# Side-chain swaps in a minibinder against a Streptomyces PEBP family protein

A tyrosine marked the binding site on this target, a PEBP family protein from Streptomyces, sitting on a strand amid loops rich in lysine and arginine. The binder was an 86-residue miniprotein. All structures and binding effects below were computed from modelled interfaces, and none was measured.

Target sequence: MAVMGKLLKNKRAGDEGLAWHAPNLAGANTLQLSSPDFAHEATIPTLHAGKRLGGQDLSPALAWDAAPAQTAQLLLVIEDPDAPTALPYNHGIALLDAALTGVPQGGLDAETPADGVRLLSSGSRRGYLGPAPIKGHGPHRYVFQLFALGKPLTIGKSDTVPDSAKPRAVLAAAGDVLARGRLDGFYERV

Starting binder: SLLAKVRRLVDRLPFTAREREAIFEALRELLKDVDIDEGEVSVDPERDGDTVALNVTVDVDGVDYPVAYLKASLAELEAFLEEVRR

Predicted structure:
Amino acid sequence: MAVMGKLLKNKRAGDEGLAWHAPNLAGANTLQLSSPDFAHEATIPTLHAGKRLGGQDLSPALAWDAAPAQTAQLLLVIEDPDAPTALPYNHGIALLDAALTGVPQGGLDAETPADGVRLLSSGSRRGYLGPAPIKGHGPHRYVFQLFALGKPLTIGKSDTVPDSAKPRAVLAAAGDVLARGRLDGFYERV
Amino acid sequence: SLLAKVRRLVDRLPFTAREREAIFEALRELLKDVDIDEGEVSVDPERDGDTVALNVTVDVDGVDYPVAYLKASLAELEAFLEEVRR
């Protein structure tokens, strides 16, 4: 019963549109990205979920091994590939100083970012937006993706990323990935 | 209500009346558990030949909440409508 089943469920964005699968962001999977707040493929605590769900939109702490010495900049991208959208929904995007090996809890806040963190626009807002999946839609993945870039990211003729840049433009402009890491969390609203 | 707003927006889409009915019936099911009751609703269609994709988004205080994504052929929508009406 393909038609009825297909149309009775939202179409999810799917993995193909994740930054992780963009050809220009391919690279060695040698960054060990982790969080003290949740394990890979574990549930993200509600504290880090959206305020509409009783959370605080508090970004989880992140940690990783030092990036390669040639790294000019780190790019952090947080995406929900299970959202009912054509492309994965962006929950945060940031440029980080190459020397960082972590971000504390709340460090991806637009108003009070941690040292070395520059939040970019995620389309609807700047900074970390916590999980807010539809009730009963099943579990959603929240994919934290970290890319060590060999050159500073620039868009157009600028020597940087403008504050108005949209997430898909930032992802398209990135390249020269020396190393990358991925951490998946789950959140479900029953 | 969200469904009332969605109905009005679907009624103005550039499809036949029967196609709009099928679209609304599918969206009604997709939206049944959505508990966002304020904000600006949009229904954004895209068409590529016989394939239609529709995004339903609710903007609450400048934050977009995607609440439904329907992707189907026109033939699939017609078959769905016939099944629902039995």
């Amino acid at each position: 019963m393909a038609v009825m089943g297909k149309l009775l469920k939202n179409k999810r964005a799917g993995d193909e549109g994740l930054a992780w699968h963009a050809p220009n962001l391919a690279g060695a999977n040698t960054l060990q990205l982790s969080s003290p707040d949740f394990a890979h493929e574990a549930t993200i605590p509600t504290l880090h979920a959206g305020k509409r769900l009783g959370g605080q939109d508090l970004s989880p702490a992140l940690a990783w091994d030092a990036a390669p010495a040639q790294t000019a900049q780190l790019l952090l991208v947080i995406e929900d590939p299970d959202a009912p959208t054509a492309l994965p929904y962006n929950h945060g995007i940031a440029l980080l100083d190459a020397a960082l090996t972590g971000v504390p809890q709340g460090g991806l806040d637009a108003e009070t970012p941690a040292d070395g963190v520059r939040l970019l626009s995620s389309g609807s807002r700047r900074g970390y937006l916590g999980p807010a999946p539809i009730k009963g839609h099943g579990p959603h993945r929240y994919v934290f993706q970290l890319f060590a870039l060999g050159k500073p990211l620039t868009i157009g003729k600028s020597d940087t990323v403008p504050d108005s840049a949209k997430p898909r433009a930032v992802l398209a402009a990135a390249g020269d990935v020396l190393a990358r890491g991925r951490l998946d969390g789950f959140y479900e609203r029953v | 209500s969200l469904l009332a707003k969605v109905r009005r927006l679907v009624d103005r889409l550039p499809f036949t009346a029967r196609e709009r009915e099928a679209i609304f019936e599918a969206l009604r099911e997709l939206l049944k558990d959505v508990d966002i009751d304020e904000g600006e609703v949009s229904v954004d269609p895209e068409r590529d030949g016989d394939t239609v994709a529709l995004n339903v988004t609710v903007d609450v205080d400048g934050v977009d909440y995607p609440v439904a994504y329907l992707k189907a052929s026109l033939a699939e929508l017609e078959a769905f409508l016939e099944e629902v009406r039995r």

Initially, the binder's third strand supplied most of the interface, with Asp64 and Tyr69 making backbone hydrogen bonds to the target and Tyr65 and Pro66 packing against it. Each candidate was built from, and compared with, the best design so far, called the incumbent. Swapped residues always belong to the binder.

## 1. Position 55

The asparagine 55 to glutamine variant was predicted to bind far more tightly than the starting design. On the second strand, Asn55 had only grazed target Pro84, Thr85 and Ala86. Gln55 hydrogen-bonded to the Pro84 backbone and packed against Thr85, although binder Pro66 lost its packing on Pro84. The extra methylene probably brought the amide within reach of the loop. This candidate became the incumbent.

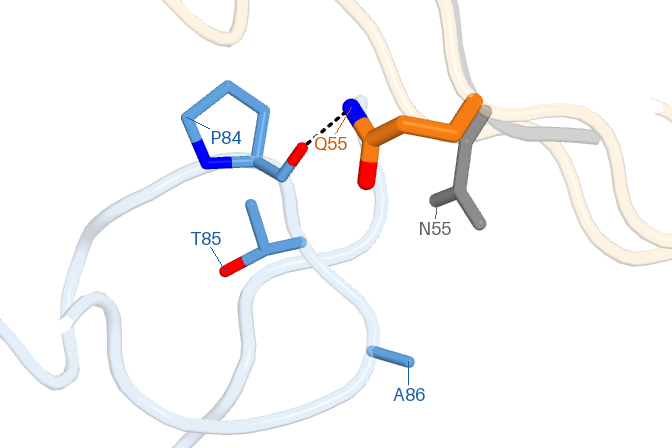
Asparagine 55 (old side chain, gray) to glutamine (new, orange), beside target Pro84, Thr85 and Ala86 (blue). These views use one predicted model apiece and draw its polar contacts as dashes; the description keeps to bonds found in a majority of the models.

## 2. Positions 30, 35 and 80

Swapping leucine 30 to phenylalanine, aspartate 35 to glutamate and phenylalanine 80 to glutamate greatly reduced predicted binding. Leu30 had packed against target Lys9 and Asn10, Asp35 had paired with Arg189, and Phe80 had covered Met4 and Leu8. The candidate could not be placed reliably, so no swap could be singled out.

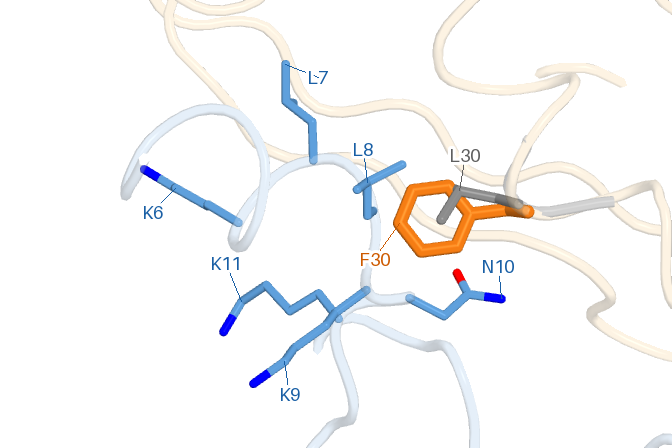
Leucine 30 to phenylalanine, overlaid on the earlier pose, with target residues Lys6 through Lys11.

## 3. Positions 62, 67 and 68

With glycine 62 to aspartate, valine 67 to isoleucine and alanine 68 to leucine, modelled binding was judged far worse. Gly62 had brushed target Ser124, while Val67 and Ala68 lay lightly against Asn10 and Pro84. Larger side chains may have crowded these spots, but no dependable arrangement emerged to show it.

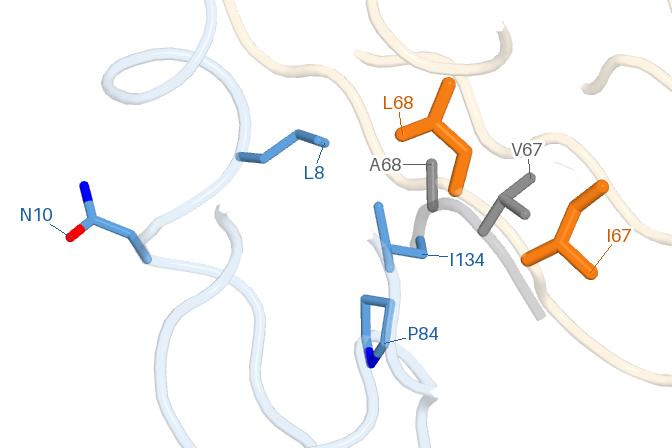
Valine 67 to isoleucine and alanine 68 to leucine, near target Leu8, Asn10, Pro84 and Ile134.

## 4. Positions 60, 71 and 76

The model estimated that valine 60 to phenylalanine, lysine 71 to glycine and glutamate 76 to arginine sharply diminished binding. Lys71 had packed against target Lys11, whereas Val60 and Glu76 only skimmed Arg52 and Leu7, respectively. The new complex was unresolved. Glycine may have loosened the third strand, and arginine may have been unwelcome near a basic surface.

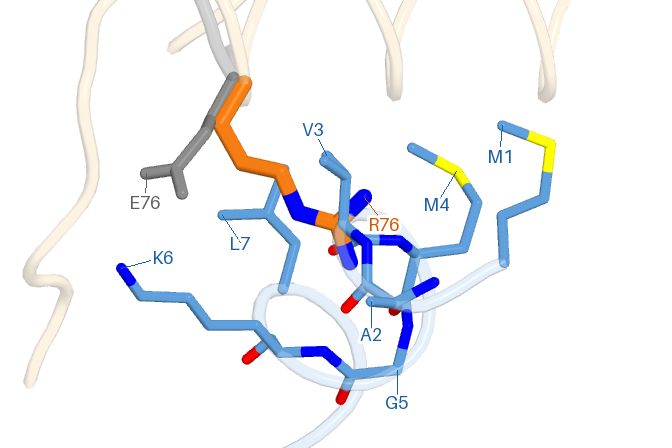
Glutamate 76 to arginine, overlaid on the earlier pose, with target residues Met1 through Leu7.

## 5. Positions 38, 66 and 72

Introducing glutamate 38 to proline, proline 66 to alanine and alanine 72 to serine was expected to weaken binding greatly. Glu38 had formed a salt bridge with target Arg52, Pro66 had rested on Thr85 and Tyr89, and Ala72 had grazed Leu7. Removing the acid or the ring could have mattered, but the candidate's placement was too uncertain to tell.

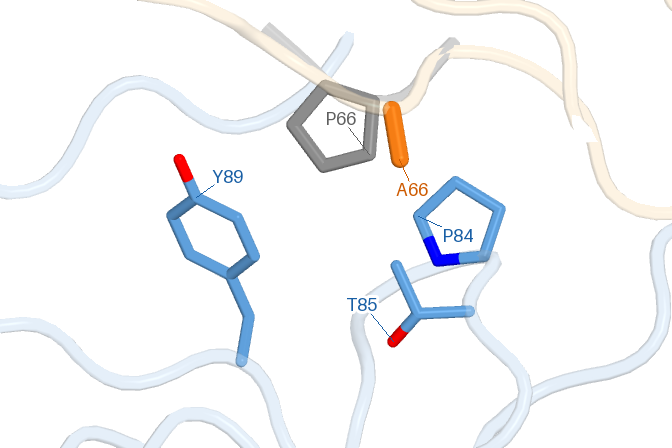
Proline 66 to alanine, overlaid on the earlier pose, with target Pro84, Thr85 and Tyr89.

## 6. Position 67

The valine 67 to threonine variant was predicted to bind about as tightly as the incumbent. Val67 had lightly touched target Asn10, Pro84 and Ile134, and Thr67 made a hydrogen bond from its own backbone to Asn10. The similar, branched shape apparently sufficed, but the swap was not kept.

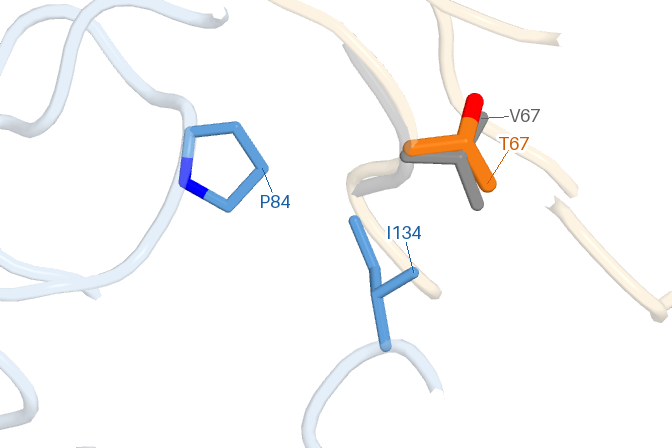
Valine 67 to threonine, beside target Pro84 and Ile134.

## 7. Positions 29, 68 and 80

For glutamate 29 to leucine, alanine 68 to lysine and phenylalanine 80 to isoleucine, the prediction was much reduced binding. Glu29 and Phe80 had both packed against target Leu8, and Ala68 had sat near Asn10 and Pro84. No credible complex resulted. As in candidate 3, position 68 had grown, a possible but unisolated cause.

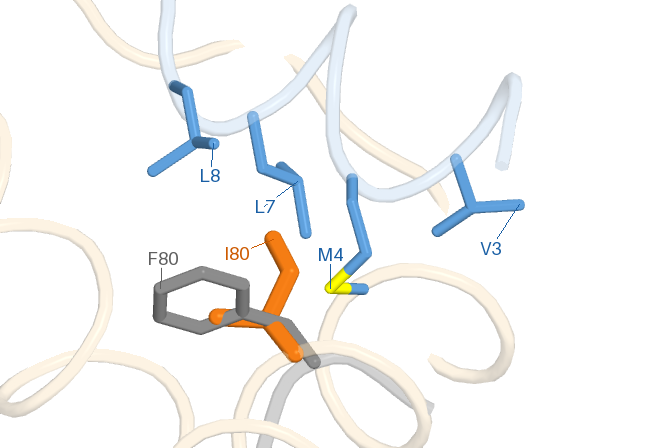
Phenylalanine 80 to isoleucine, overlaid on the earlier pose, with target Val3, Met4, Leu7 and Leu8.

## 8. Position 66

The proline 66 to phenylalanine variant was judged far worse in modelled binding. Proline had fitted against target Thr85 and Tyr89, whereas the variant found no reliable placement. An aromatic ring was no substitute, perhaps because it lacked proline's compact shape and backbone constraint.

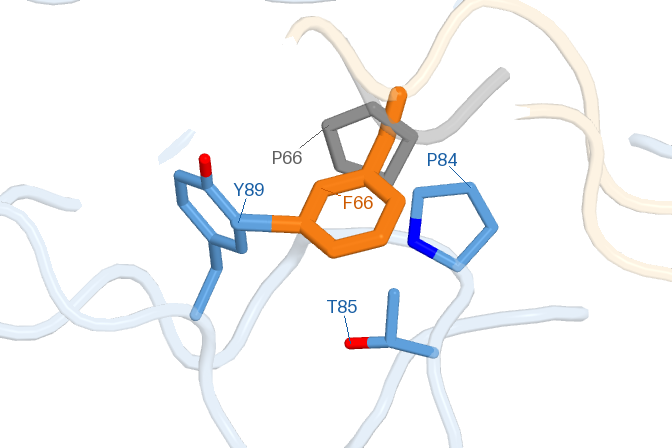
Proline 66 to phenylalanine, near target Pro84, Thr85 and Tyr89.

## 9. Positions 60, 74 and 80

The model estimated that valine 60 to glutamate, leucine 74 to phenylalanine and phenylalanine 80 to serine boosted binding. Where Val60 had merely skimmed target Arg52, Glu60 formed a salt bridge, and the backbone of binder Asp35 gained a hydrogen bond to the same arginine. Position 74 made no steady target contact before or after. Ser80 kept the packing on Leu8 but lost Met4. Charge pairing was a plausible explanation, though no swap was tested alone, and all three entered the incumbent.

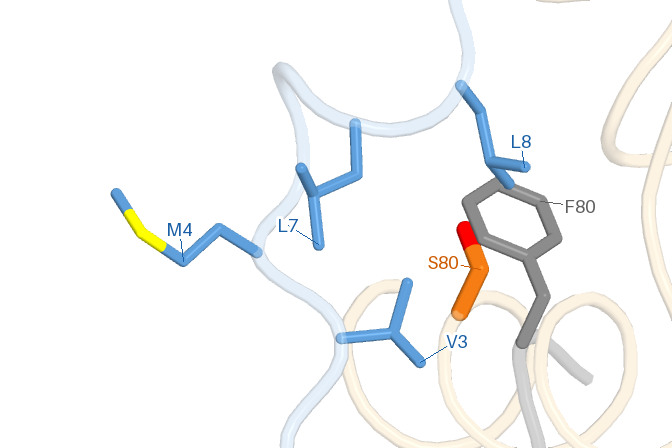
Phenylalanine 80 to serine, beside target Val3, Met4, Leu7 and Leu8.

## 10. Position 30

Introducing leucine 30 to arginine was expected to weaken binding. From the second helix, Arg30 still packed against target Lys9 and Asn10 and added hydrogen bonds to the Leu7 and Lys9 backbones. The binder's Val67 backbone also bonded to Asn10, but its Lys71 lost Lys11 and its Ser80 lost Leu8. Those losses, or positive charge near target lysines, may have outweighed the gains.

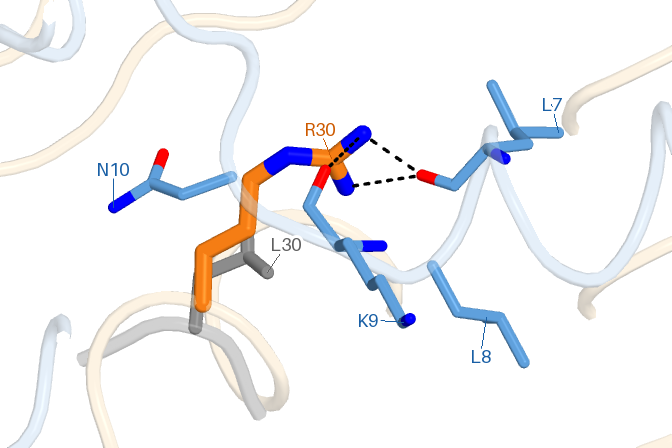
Leucine 30 to arginine, beside target Leu7, Leu8, Lys9 and Asn10.

## 11. Positions 66, 69 and 76

The variant combining proline 66 to leucine, tyrosine 69 to proline and glutamate 76 to glutamine was predicted to bind far less tightly. Tyr69 had hydrogen-bonded through its backbone to target Asn10 and Lys11 and packed against Lys11, Pro84, Thr85 and Ala86. Glu76 had no steady contact. No trustworthy complex emerged. Proline lacks a backbone amide hydrogen and could have disrupted the bonding at 69, but the Pro66 ring had gone too.

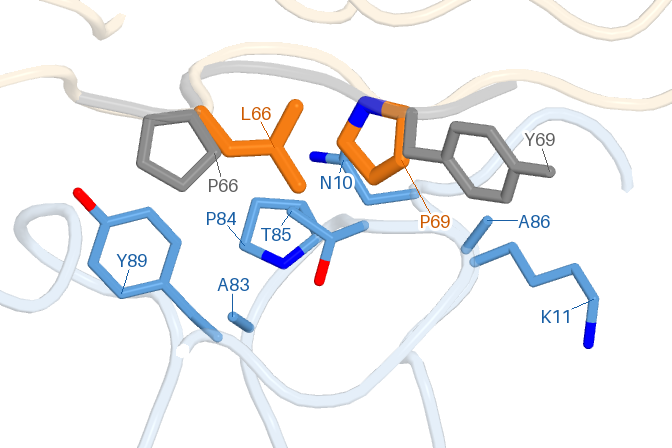
Tyrosine 69 to proline and proline 66 to leucine, overlaid on the earlier pose, with target Asn10, Lys11, Pro84, Thr85, Ala86 and Tyr89.

## 12. Position 79

Swapping alanine 79 to tyrosine reduced predicted binding. Ala79, on the third helix, had made no lasting target contact, while Tyr79 reached target Met4. This added packing did not explain the decline.

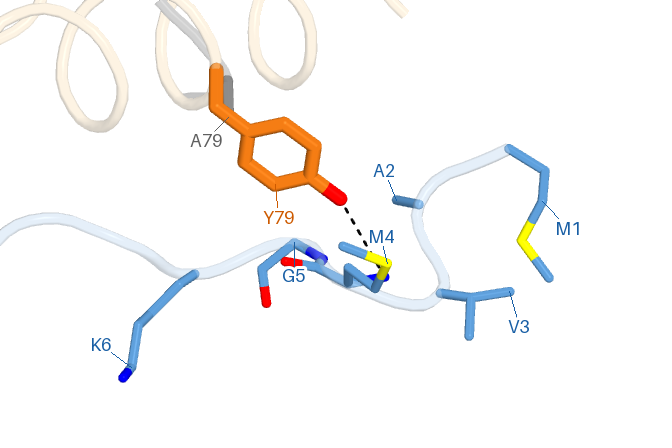
Alanine 79 to tyrosine, near target residues Met1 through Lys6.

## 13. Position 66

The proline 66 to asparagine variant was judged far worse in computed binding. Asn66 still packed against target Thr85 and Tyr89 and added Pro84, while binder Glu83 bonded to the target's Met1 backbone. The contacts alone did not account for the drop. Together with candidate 8, it suggested that proline's rigid, nonpolar ring mattered.

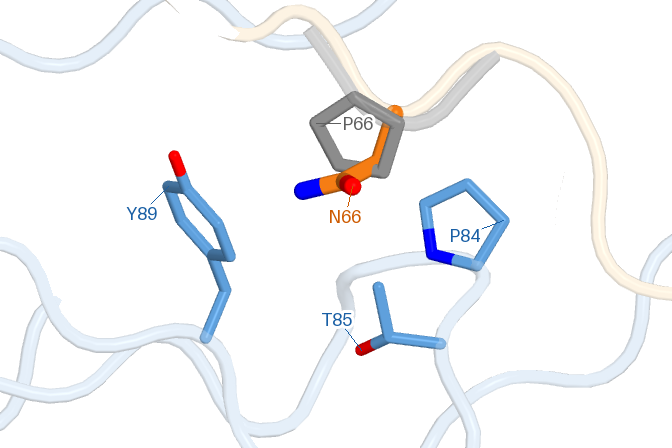
Proline 66 to asparagine, beside target Pro84, Thr85 and Tyr89.

## 14. Positions 36, 69 and 79

The model estimated that isoleucine 36 to glutamate, tyrosine 69 to valine and alanine 79 to isoleucine greatly diminished binding. Ile36 had packed against target Arg52, Tyr69 had bridged the Lys11 and Pro84 loops, and Ala79 had no steady contact. Valine was probably too short to span that gap, but the candidate could not be positioned reliably and the cause remained open.

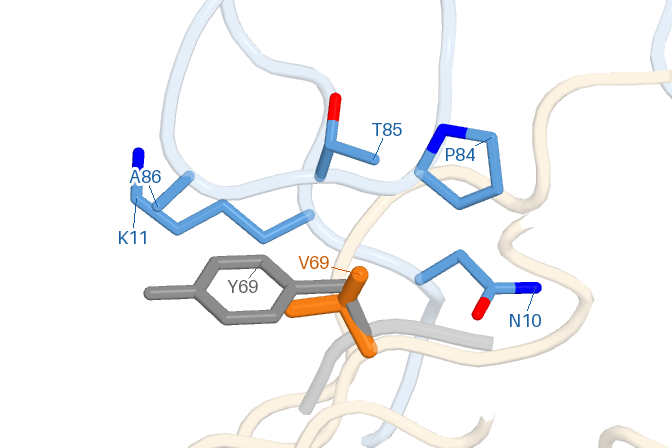
Tyrosine 69 to valine, overlaid on the earlier pose, with target Asn10, Lys11, Pro84, Thr85 and Ala86.

## 15. Position 65

Introducing tyrosine 65 to glutamine was expected to weaken binding greatly. Tyr65 had packed against target Arg52 and Ala132, whereas Gln65 only brushed these and Tyr89. The backbone of binder Asp35 also lost its bond to Arg52. Aromatic rings pack well against arginine, and this one may have held Arg52 in place.

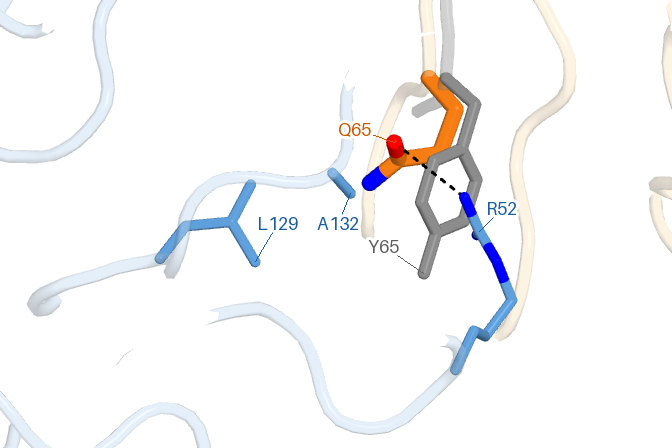
Tyrosine 65 to glutamine, beside target Arg52, Leu129 and Ala132.

## What the predictions favored

Candidate 9 was the best design, carrying Gln55, Glu60, Phe74 and Ser80. It had a confidently modelled interface and far better predicted binding than the start.

Final binder: SLLAKVRRLVDRLPFTAREREAIFEALRELLKDVDIDEGEVSVDPERDGDTVALQVTVDEDGVDYPVAYLKASFAELEASLEEVRR

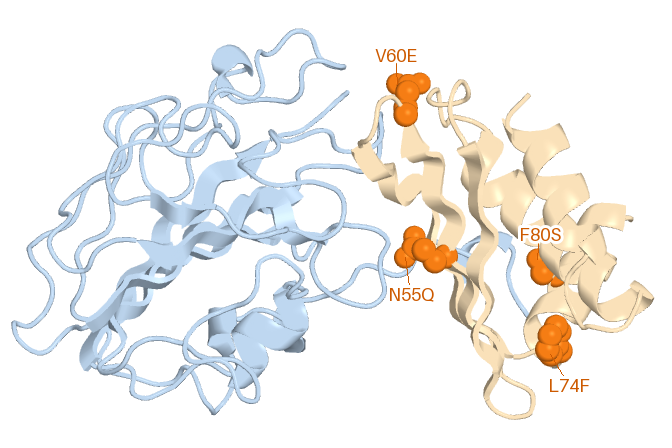
The final complex, with the target in pale blue, the binder in pale orange and side chains that differ from the start as orange spheres.

The predictions favored an intact third strand on the binder, with aromatic Tyr65 against target Arg52 and Ala132, and compact Pro66 against Thr85 and Tyr89. Tyr69 linked the Lys11 and Pro84 loops, although it was never swapped alone. At position 55, glutamine's longer amide side chain suited the target's Pro84 backbone. The best design also offered acidic Asp35 and Glu60 to target Arg52, with Asp35 reaching Arg189 as well.

Position 67 tolerated valine or threonine, and position 80 did not require an aromatic ring in the final combination. The models argued against replacing Pro66, glutamine at 65, arginine at 30, tyrosine at 79 and, less certainly, bulk at 68. Added contacts alone did not ensure better predicted binding.